Nanobody substitutions against a winged helix-turn-helix protein

The target is a winged helix-turn-helix domain-containing protein from Planctomycetia, possibly just one domain of it.

Target sequence: MAKKTATVPCLTSIGETAGAIWRALSKNGPMTMTKLIKDLGEQRDQVMLGLGWLARENKIDIVEDKRSRVVSLT

Starting nanobody, numbered sequentially rather than by an antibody scheme: QVQLQESGGGLVQAGGSLRLSCAVSGSIDDVDALDWYRQAPGKQRELVASLNDGGRTDYADSVKGRFTITRDNAKNTVYLQMNSLKPEDTAVYYCHALNDGIPSTGNADHYWGQGTQVTVSS

Backbone model:
Amino acid sequence: MAKKTATVPCLTSIGETAGAIWRALSKNGPMTMTKLIKDLGEQRDQVMLGLGWLARENKIDIVEDKRSRVVSLT
Amino acid sequence: QVQLQESGGGLVQAGGSLRLSCAVSGSIDDVDALDWYRQAPGKQRELVASLNDGGRTDYADSVKGRFTITRDNAKNTVYLQMNSLKPEDTAVYYCHALNDGIPSTGNADHYWGQGTQVTVSS
């Protein structure tokens, strides 16, 4: 089967990153953004895409106070 | 381990300006926020300006509109631009880094520089 355009691999990658974020939050509870990024070991931009995916699905909250951003499951 | 080193303090006339610098080194990827505090003689240390990892800033009411916190990621340096200085701004200014990590543990790490003196004469 021939493909005309092939942009689908990045969507699969984002979904995998979203799953990894969800698992980290399930294990640790709320995490700061910087801790989450460090623990996942992925590029920051990729983690932001995964967070966007979870946020659109209403699966996370991001609370921003003056000195940190904290990500948690809903 | 985060190390912080302030510079740029000194004596300035009221109405003048100074820019403080804070060089940040060590485990900088662990830092959730970078802040400036100040402590005047006989007073408690107070938060002056904060900058989180997403770029949001906040300021004490007493300095809003006069002070600006900025960050140069290429130099790993945080600045505090202080304009329209008043004698009541006289204090030791401290750079501060926060690593809260997993807030439910209650074990946030706080890192402090040694401070730089700012003296505003009338």
């Amino acid at each position: 089967m021939a493909k005309k355009t092939a942009t689908v691999p990045c969507l699969t990658s984002i979904g995998e990153t979203a799953g990894a974020i969800w698992r980290a939050l399930s294990k640790n509870g709320p995490m700061t953004m910087t801790k989450l990024i460090k623990d996942l070991g992925e590029q920051r931009d990729q983690v932001m895409l995964g967070l966007g995916w979870l946020a659109r699905e209403n699966k996370i909250d991001i609370v921003e106070d003056k000195r940190s951003r904290v990500v948690s499951l809903t | 381990q985060v190390q912080l080193q302030e510079s740029g303090g000194g004596l300035v006339q009221a109405g003048g300006s100074l820019r403080l610098s804070c060089a940040v080194s060590g485990s900088i990827d662990d830092v959730d926020a970078l802040d400036w505090y100040r402590q005047a003689p006989g007073k408690q240390r107070e938060l002056v300006a904060s900058l989180n990892d997403g770029g949001r800033t906040d300021y004490a009411d007493s300095v809003k509109g006069r002070f600006t916190i900025t960050r140069d990621n290429a130099k790993n340096t945080v600045y505090l631009q202080m304009n329209s200085l008043k004698p009541e701004d006289t204090a030791v200014y401290y750079c501060h880094a926060l690593n809260d990590g997993i807030p439910s543990t209650g074990n946030a790490d706080h890192y402090w520089g040694q401070g730089t003196q700012v003296t505003v004469s009338s």

All structures and binding outcomes here come from computer prediction, and none has been measured.

Design 1. With P103->I in CDR3, the binder is predicted to hold the target more firmly. Proline rests against target M31, T32 and V70. Isoleucine keeps V70, packs against target P30 and forms a backbone hydrogen bond with it, while binder I102 picks up M31. Proline has no backbone NH to donate, so the gain plausibly comes from supplying one while staying hydrophobic. This becomes the running best.

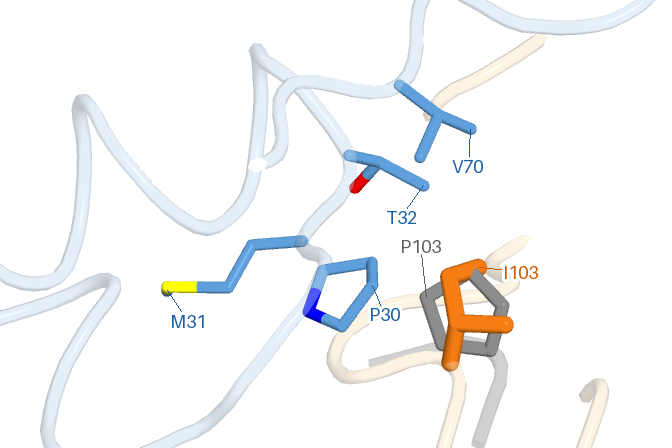
P103->I near target P30, M31, T32 and V70, with the old side chain gray, the new one orange and target residues blue. Each close-up shows one of several predicted models, with close polar atoms joined by dashes; the text follows the consensus of the predictions, so the two can differ.

Design 2. The sequence containing R56->G in CDR2 binds with about the same predicted tightness. Arginine lies against target E64 and D65, whereas glycine only grazes E64. Despite those acidic neighbors, the long basic side chain seems to contribute little. The running best stays.

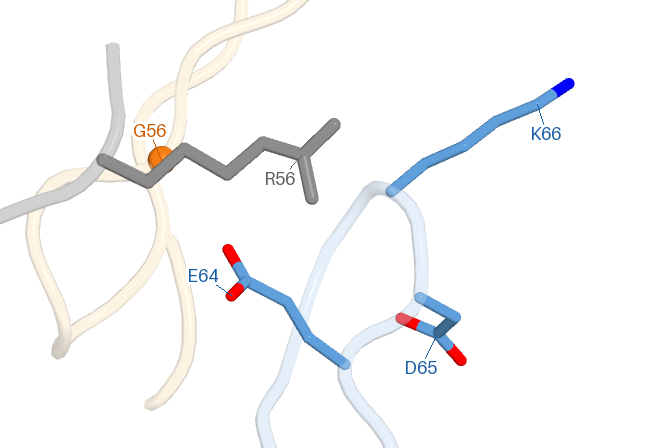
R56->G near target E64, D65 and K66.

Design 3. Against the running best, S50->D in CDR2 likely loses heavily on binding. Serine lightly touches target K66 and R67, and with aspartate the complex cannot be placed reliably. An acid looks attractive there, but binder D58 and D35 already pair with those residues, so another charge may crowd them. Serine stays.

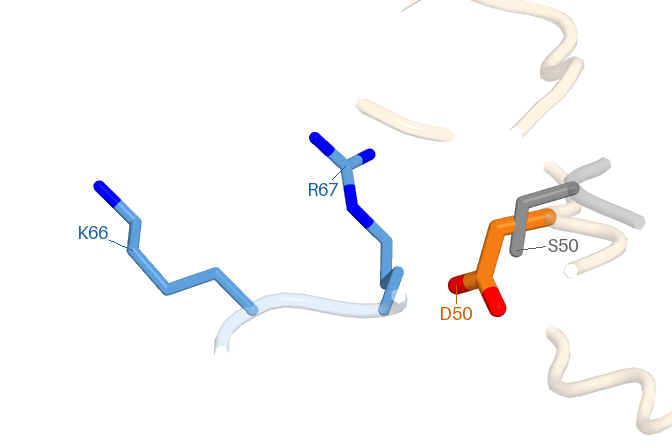
S50->D near target K66 and R67.

Design 4. For D35->Y/D58->G/L98->F, predicted binding deteriorates sharply, and no dependable pose emerges. In the running best, D35 in CDR1 forms a salt bridge with target R67, D58 in CDR2 forms one with K66, and L98 in CDR3 leans on R67. Removing both acids while putting two rings beside R67 could explain the loss, though no single substitution can be blamed. None is kept.

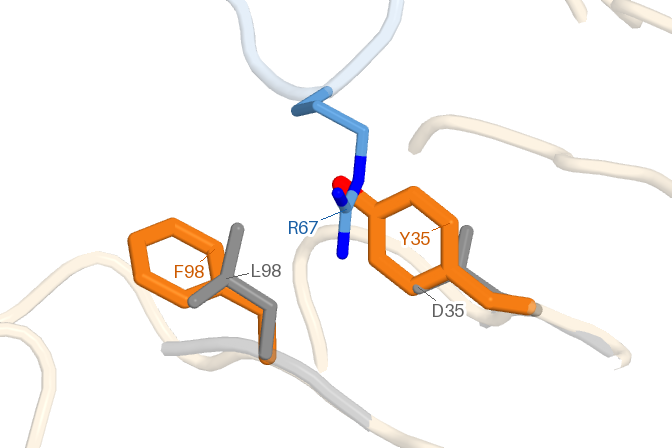
L98->F and D35->Y near target R67, with the variant laid onto the earlier pose.

Design 5. N52->I in CDR2 makes the modelled hold on the target tighter. Asparagine hydrogen-bonds to target E64 and the D65 backbone and packs against R67. Isoleucine gives up both bonds and lies against R67 and S68. Nearby, binder D53 trades a hydrogen bond to T34 for a backbone one with R69, and binder R56 gains a salt bridge with E64. Nonpolar packing and the neighbors' adjustments apparently outweigh the lost bonds. This is the new running best.

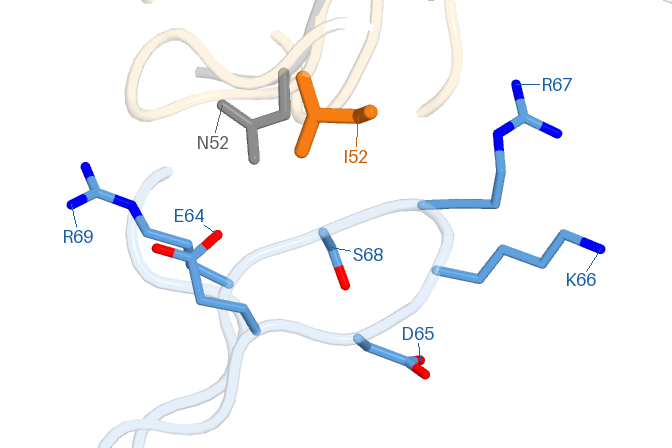
N52->I beside target residues E64 through R69.

Design 6. With A33->S/R56->S/D100->G, the binder is expected to hold the target more firmly. In CDR1, S33 settles against target R67, which alanine only brushed. S56 replaces arginine's salt bridge to E64 and bonds to the D65 and K66 backbone with a hydrogen bond to E64. In CDR3, position 100 makes only slight contact before and after, but binder G101 gains a hydrogen bond to target T32. Smaller side chains may let the loops seat better, although the credit cannot be divided. All three carry forward.

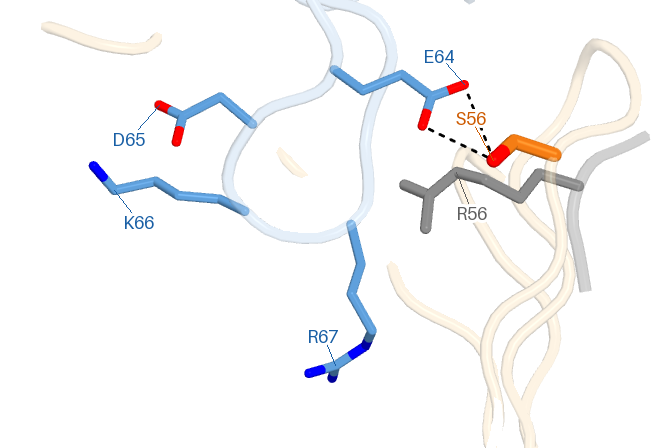
R56->S near target E64, D65, K66 and R67.

Design 7. The sequence containing S104->D in CDR3 binds with essentially unchanged predicted tightness. Serine skims target N28 and P30, and aspartate skims those plus G29. The position seems too peripheral for the charge to matter, and the running best keeps serine.

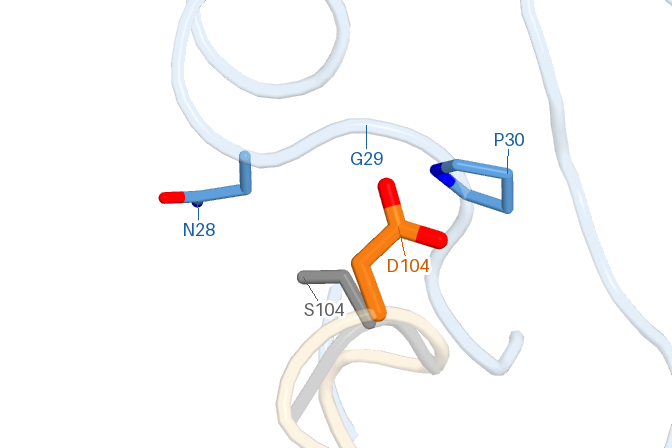
S104->D near target N28, G29 and P30.

Design 8. Against the running best, L98->M/N99->G/G101->R, all in CDR3, likely wins on binding. M98 packs against target R67 as leucine did, and G99 loses a faint touch on T34. R101 preserves glycine's backbone bonds to target T32, adds packing against it and hydrogen-bonds to S68. Binder D32 also gains a bond to S68. Arginine's reach is a plausible contributor, but this comparison does not isolate it. The set becomes the running best.

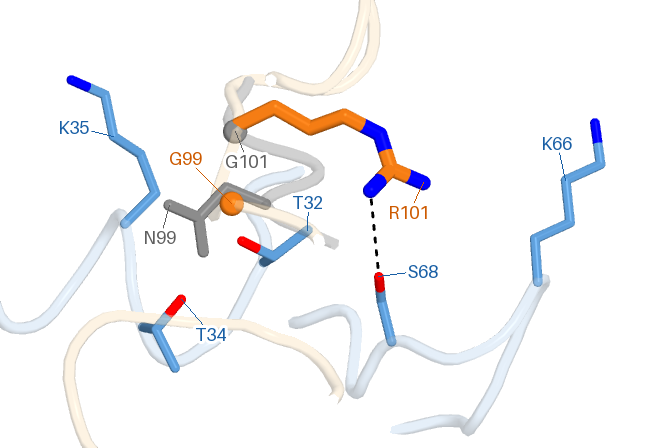
G101->R and N99->G near target T32, T34, K35, K66 and S68.

Design 9. For N107->S in CDR3, predicted binding deteriorates greatly. Neither residue makes a lasting contact with the target, yet the pose shifts. The contacts don't explain this, though asparagine may help shape the loop. N107 stays.

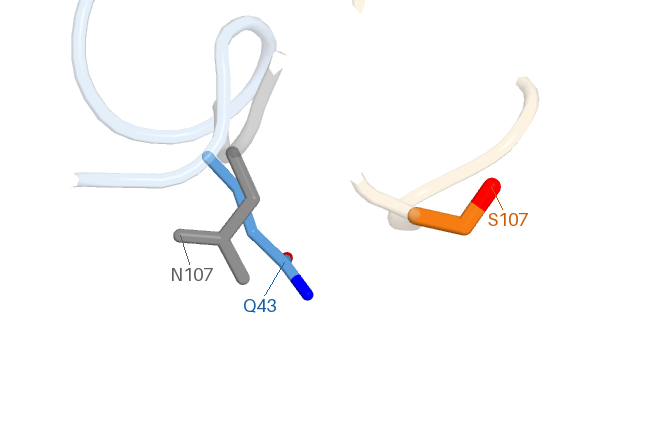
N107->S and target Q43, with the old binder laid onto the new pose.

Design 10. D29->M/D30->Y/S50->T leaves the predicted hold far looser, without a trustworthy pose. The two CDR1 aspartates only brush target T34, with D29 also near R44, and S50 grazes R67. Lost negative charge or added bulk could be responsible, including at position 50, where aspartate was also unfavorable. The set is dropped.

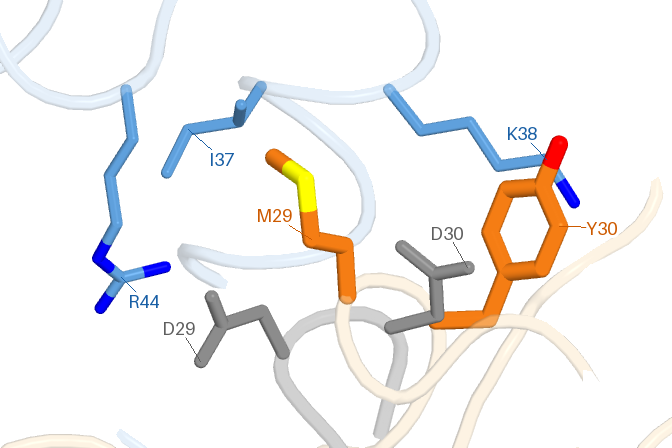
D30->Y and D29->M with target I37, K38 and R44, the variant laid onto the earlier pose.

Design 11. With R101->Q, the binder is predicted to hold the target less firmly. Glutamine retains the backbone bonds to target T32 but loses the packing there and the hydrogen bond to S68. Binder D32 and I52 lose contacts with S68 too, and a regained salt bridge from binder D58 to K66 does not compensate. This suggests that arginine's side chain matters, and it stays.

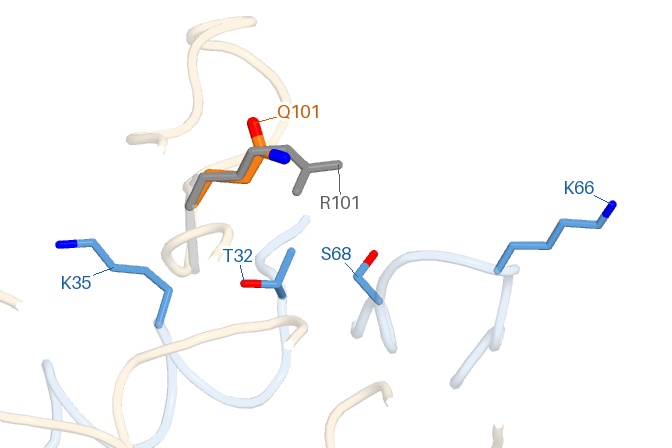
R101->Q near target T32, K35, K66 and S68.

Design 12. The sequence containing D29->E/D53->E/S56->N is predicted to bind much more loosely, and its placement is uncertain. D29 is marginal, but D53 in CDR2 forms salt bridges with target R44 and R69 and packs against T34, while S56 bonds to E64. Every charge is preserved and every side chain lengthened, so fit may be the problem, though the culprit is unresolved. The running best stands.

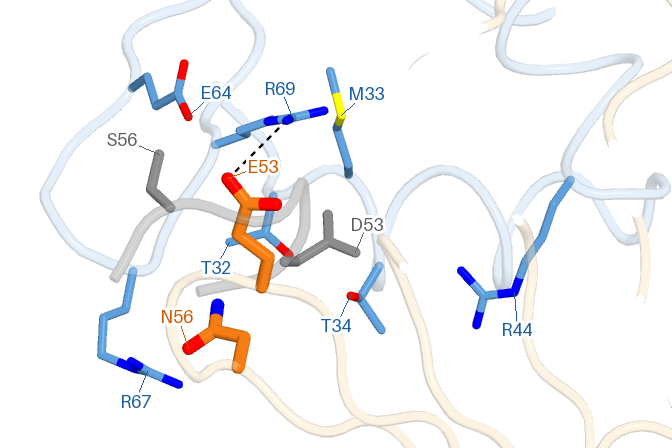
D53->E and S56->N near target T32, M33, T34, R44, E64, R67 and R69.

Design 13. Against the running best, D30->E/S56->K/I102->F likely loses by a wide margin, with no convincing pose. Before the substitutions, D30 grazes target T34, S56 bonds to E64, and I102 in CDR3 nestles against N28, M31 and K35. A rigid ring may not fit where isoleucine does, but the other two changes could also be responsible. None carries forward.

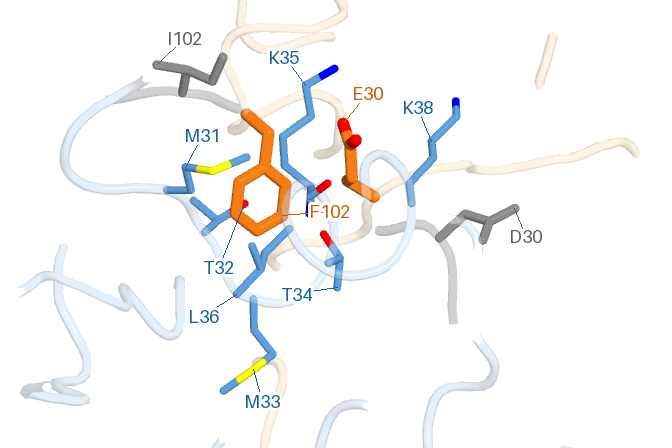
I102->F and D30->E near target M31 through L36 and K38, with the variant laid onto the earlier pose.

Design 14. For R101->W, computed binding deteriorates steeply. Tryptophan keeps the backbone bonds and packing with target T32 but lacks the hydrogen bond to S68. Bulk evidently cannot replace arginine's flexible reach and polar tip, though the contacts don't explain why it fares worse than glutamine. Arginine remains.

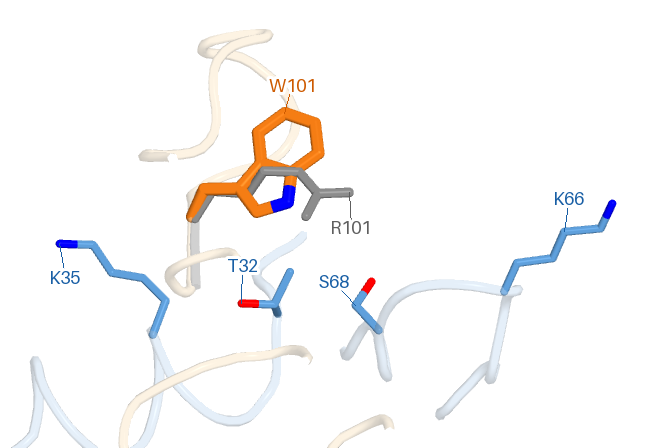
R101->W near target T32, K35, K66 and S68.

Design 15. R101->D leaves the expected hold much looser, and the complex has no reliable arrangement. Aspartate is shorter and reverses the charge, so it probably cannot reproduce arginine's span across target T32 and S68, consistent with glutamine and tryptophan both losing the S68 bond. It is not kept.

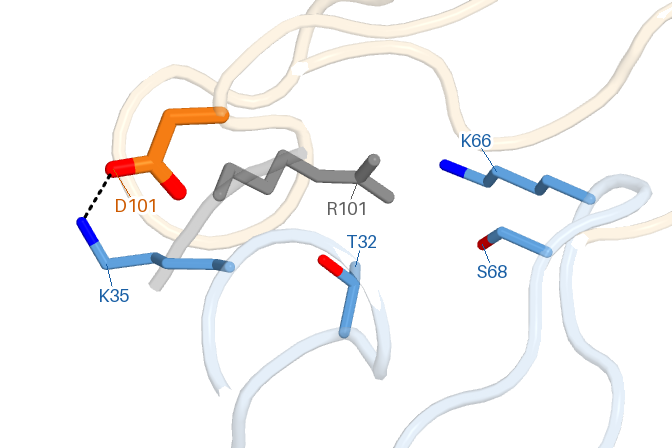
R101->D near target T32, K35, K66 and S68.

Design 16. With G100->Q, the binder is predicted to hold the target far less firmly, without a credible pose. Glycine lies just within reach of target T32, T34 and K35. A side chain may crowd that surface or restrict the loop, which would fit aspartate's removal in design 6. Glycine stays.

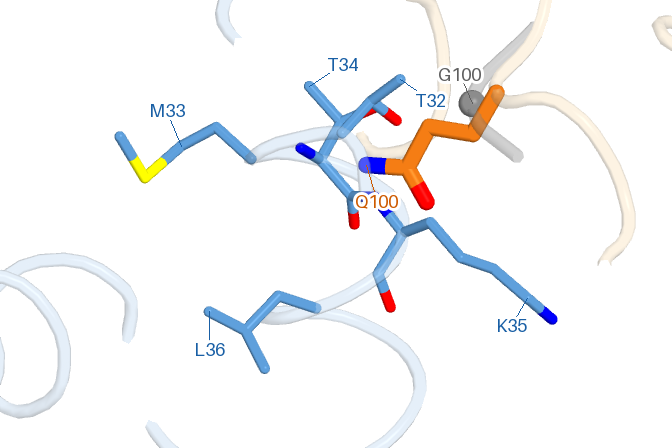
G100->Q near target T32 through L36, with the variant laid onto the earlier pose.

The overall best is design 8, which has a confidently modelled interface and is predicted to bind far better than the start. It carries A33->S/N52->I/R56->S/L98->M/N99->G/D100->G/G101->R/P103->I.

Final sequence: QVQLQESGGGLVQAGGSLRLSCAVSGSIDDVDSLDWYRQAPGKQRELVASLIDGGSTDYADSVKGRFTITRDNAKNTVYLQMNSLKPEDTAVYYCHAMGGRIISTGNADHYWGQGTQVTVSS

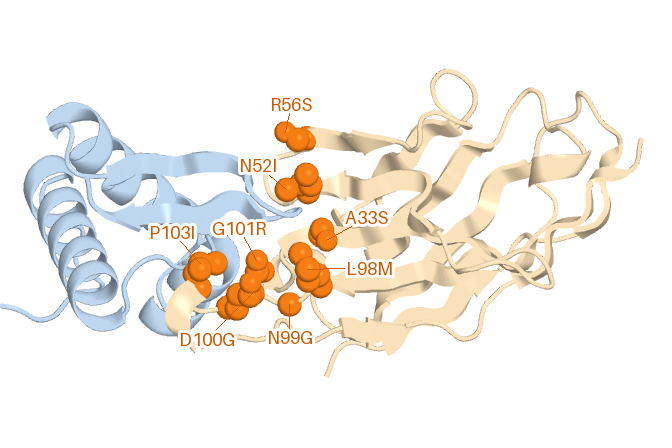
The final complex, with the target pale blue, the binder pale orange and side chains that differ from the start as orange spheres.

The predictions favor a CDR3 that forms backbone bonds with target P30 and T32. That goes with arginine at binder position 101 reaching S68, and isoleucines at 102 and 103 covering target M31, P30 and V70. Target R67 is surrounded by binder S33, I52 and M98, with a salt bridge from D35 and a hydrogen bond from framework Y37. Short acids serve elsewhere: binder D32 bonds to target T32, T34 and S68, and D53 pairs with R44 and R69. A small residue suffices at binder position 56, and 104 accepts serine or aspartate.

They disfavor aspartate at binder position 50, glutamine at 100, glutamine, tryptophan or aspartate at 101, and serine at 107. Rings at 35, 98 or 102 and a longer acid at 53 are also suspect, though they were only tried alongside other substitutions.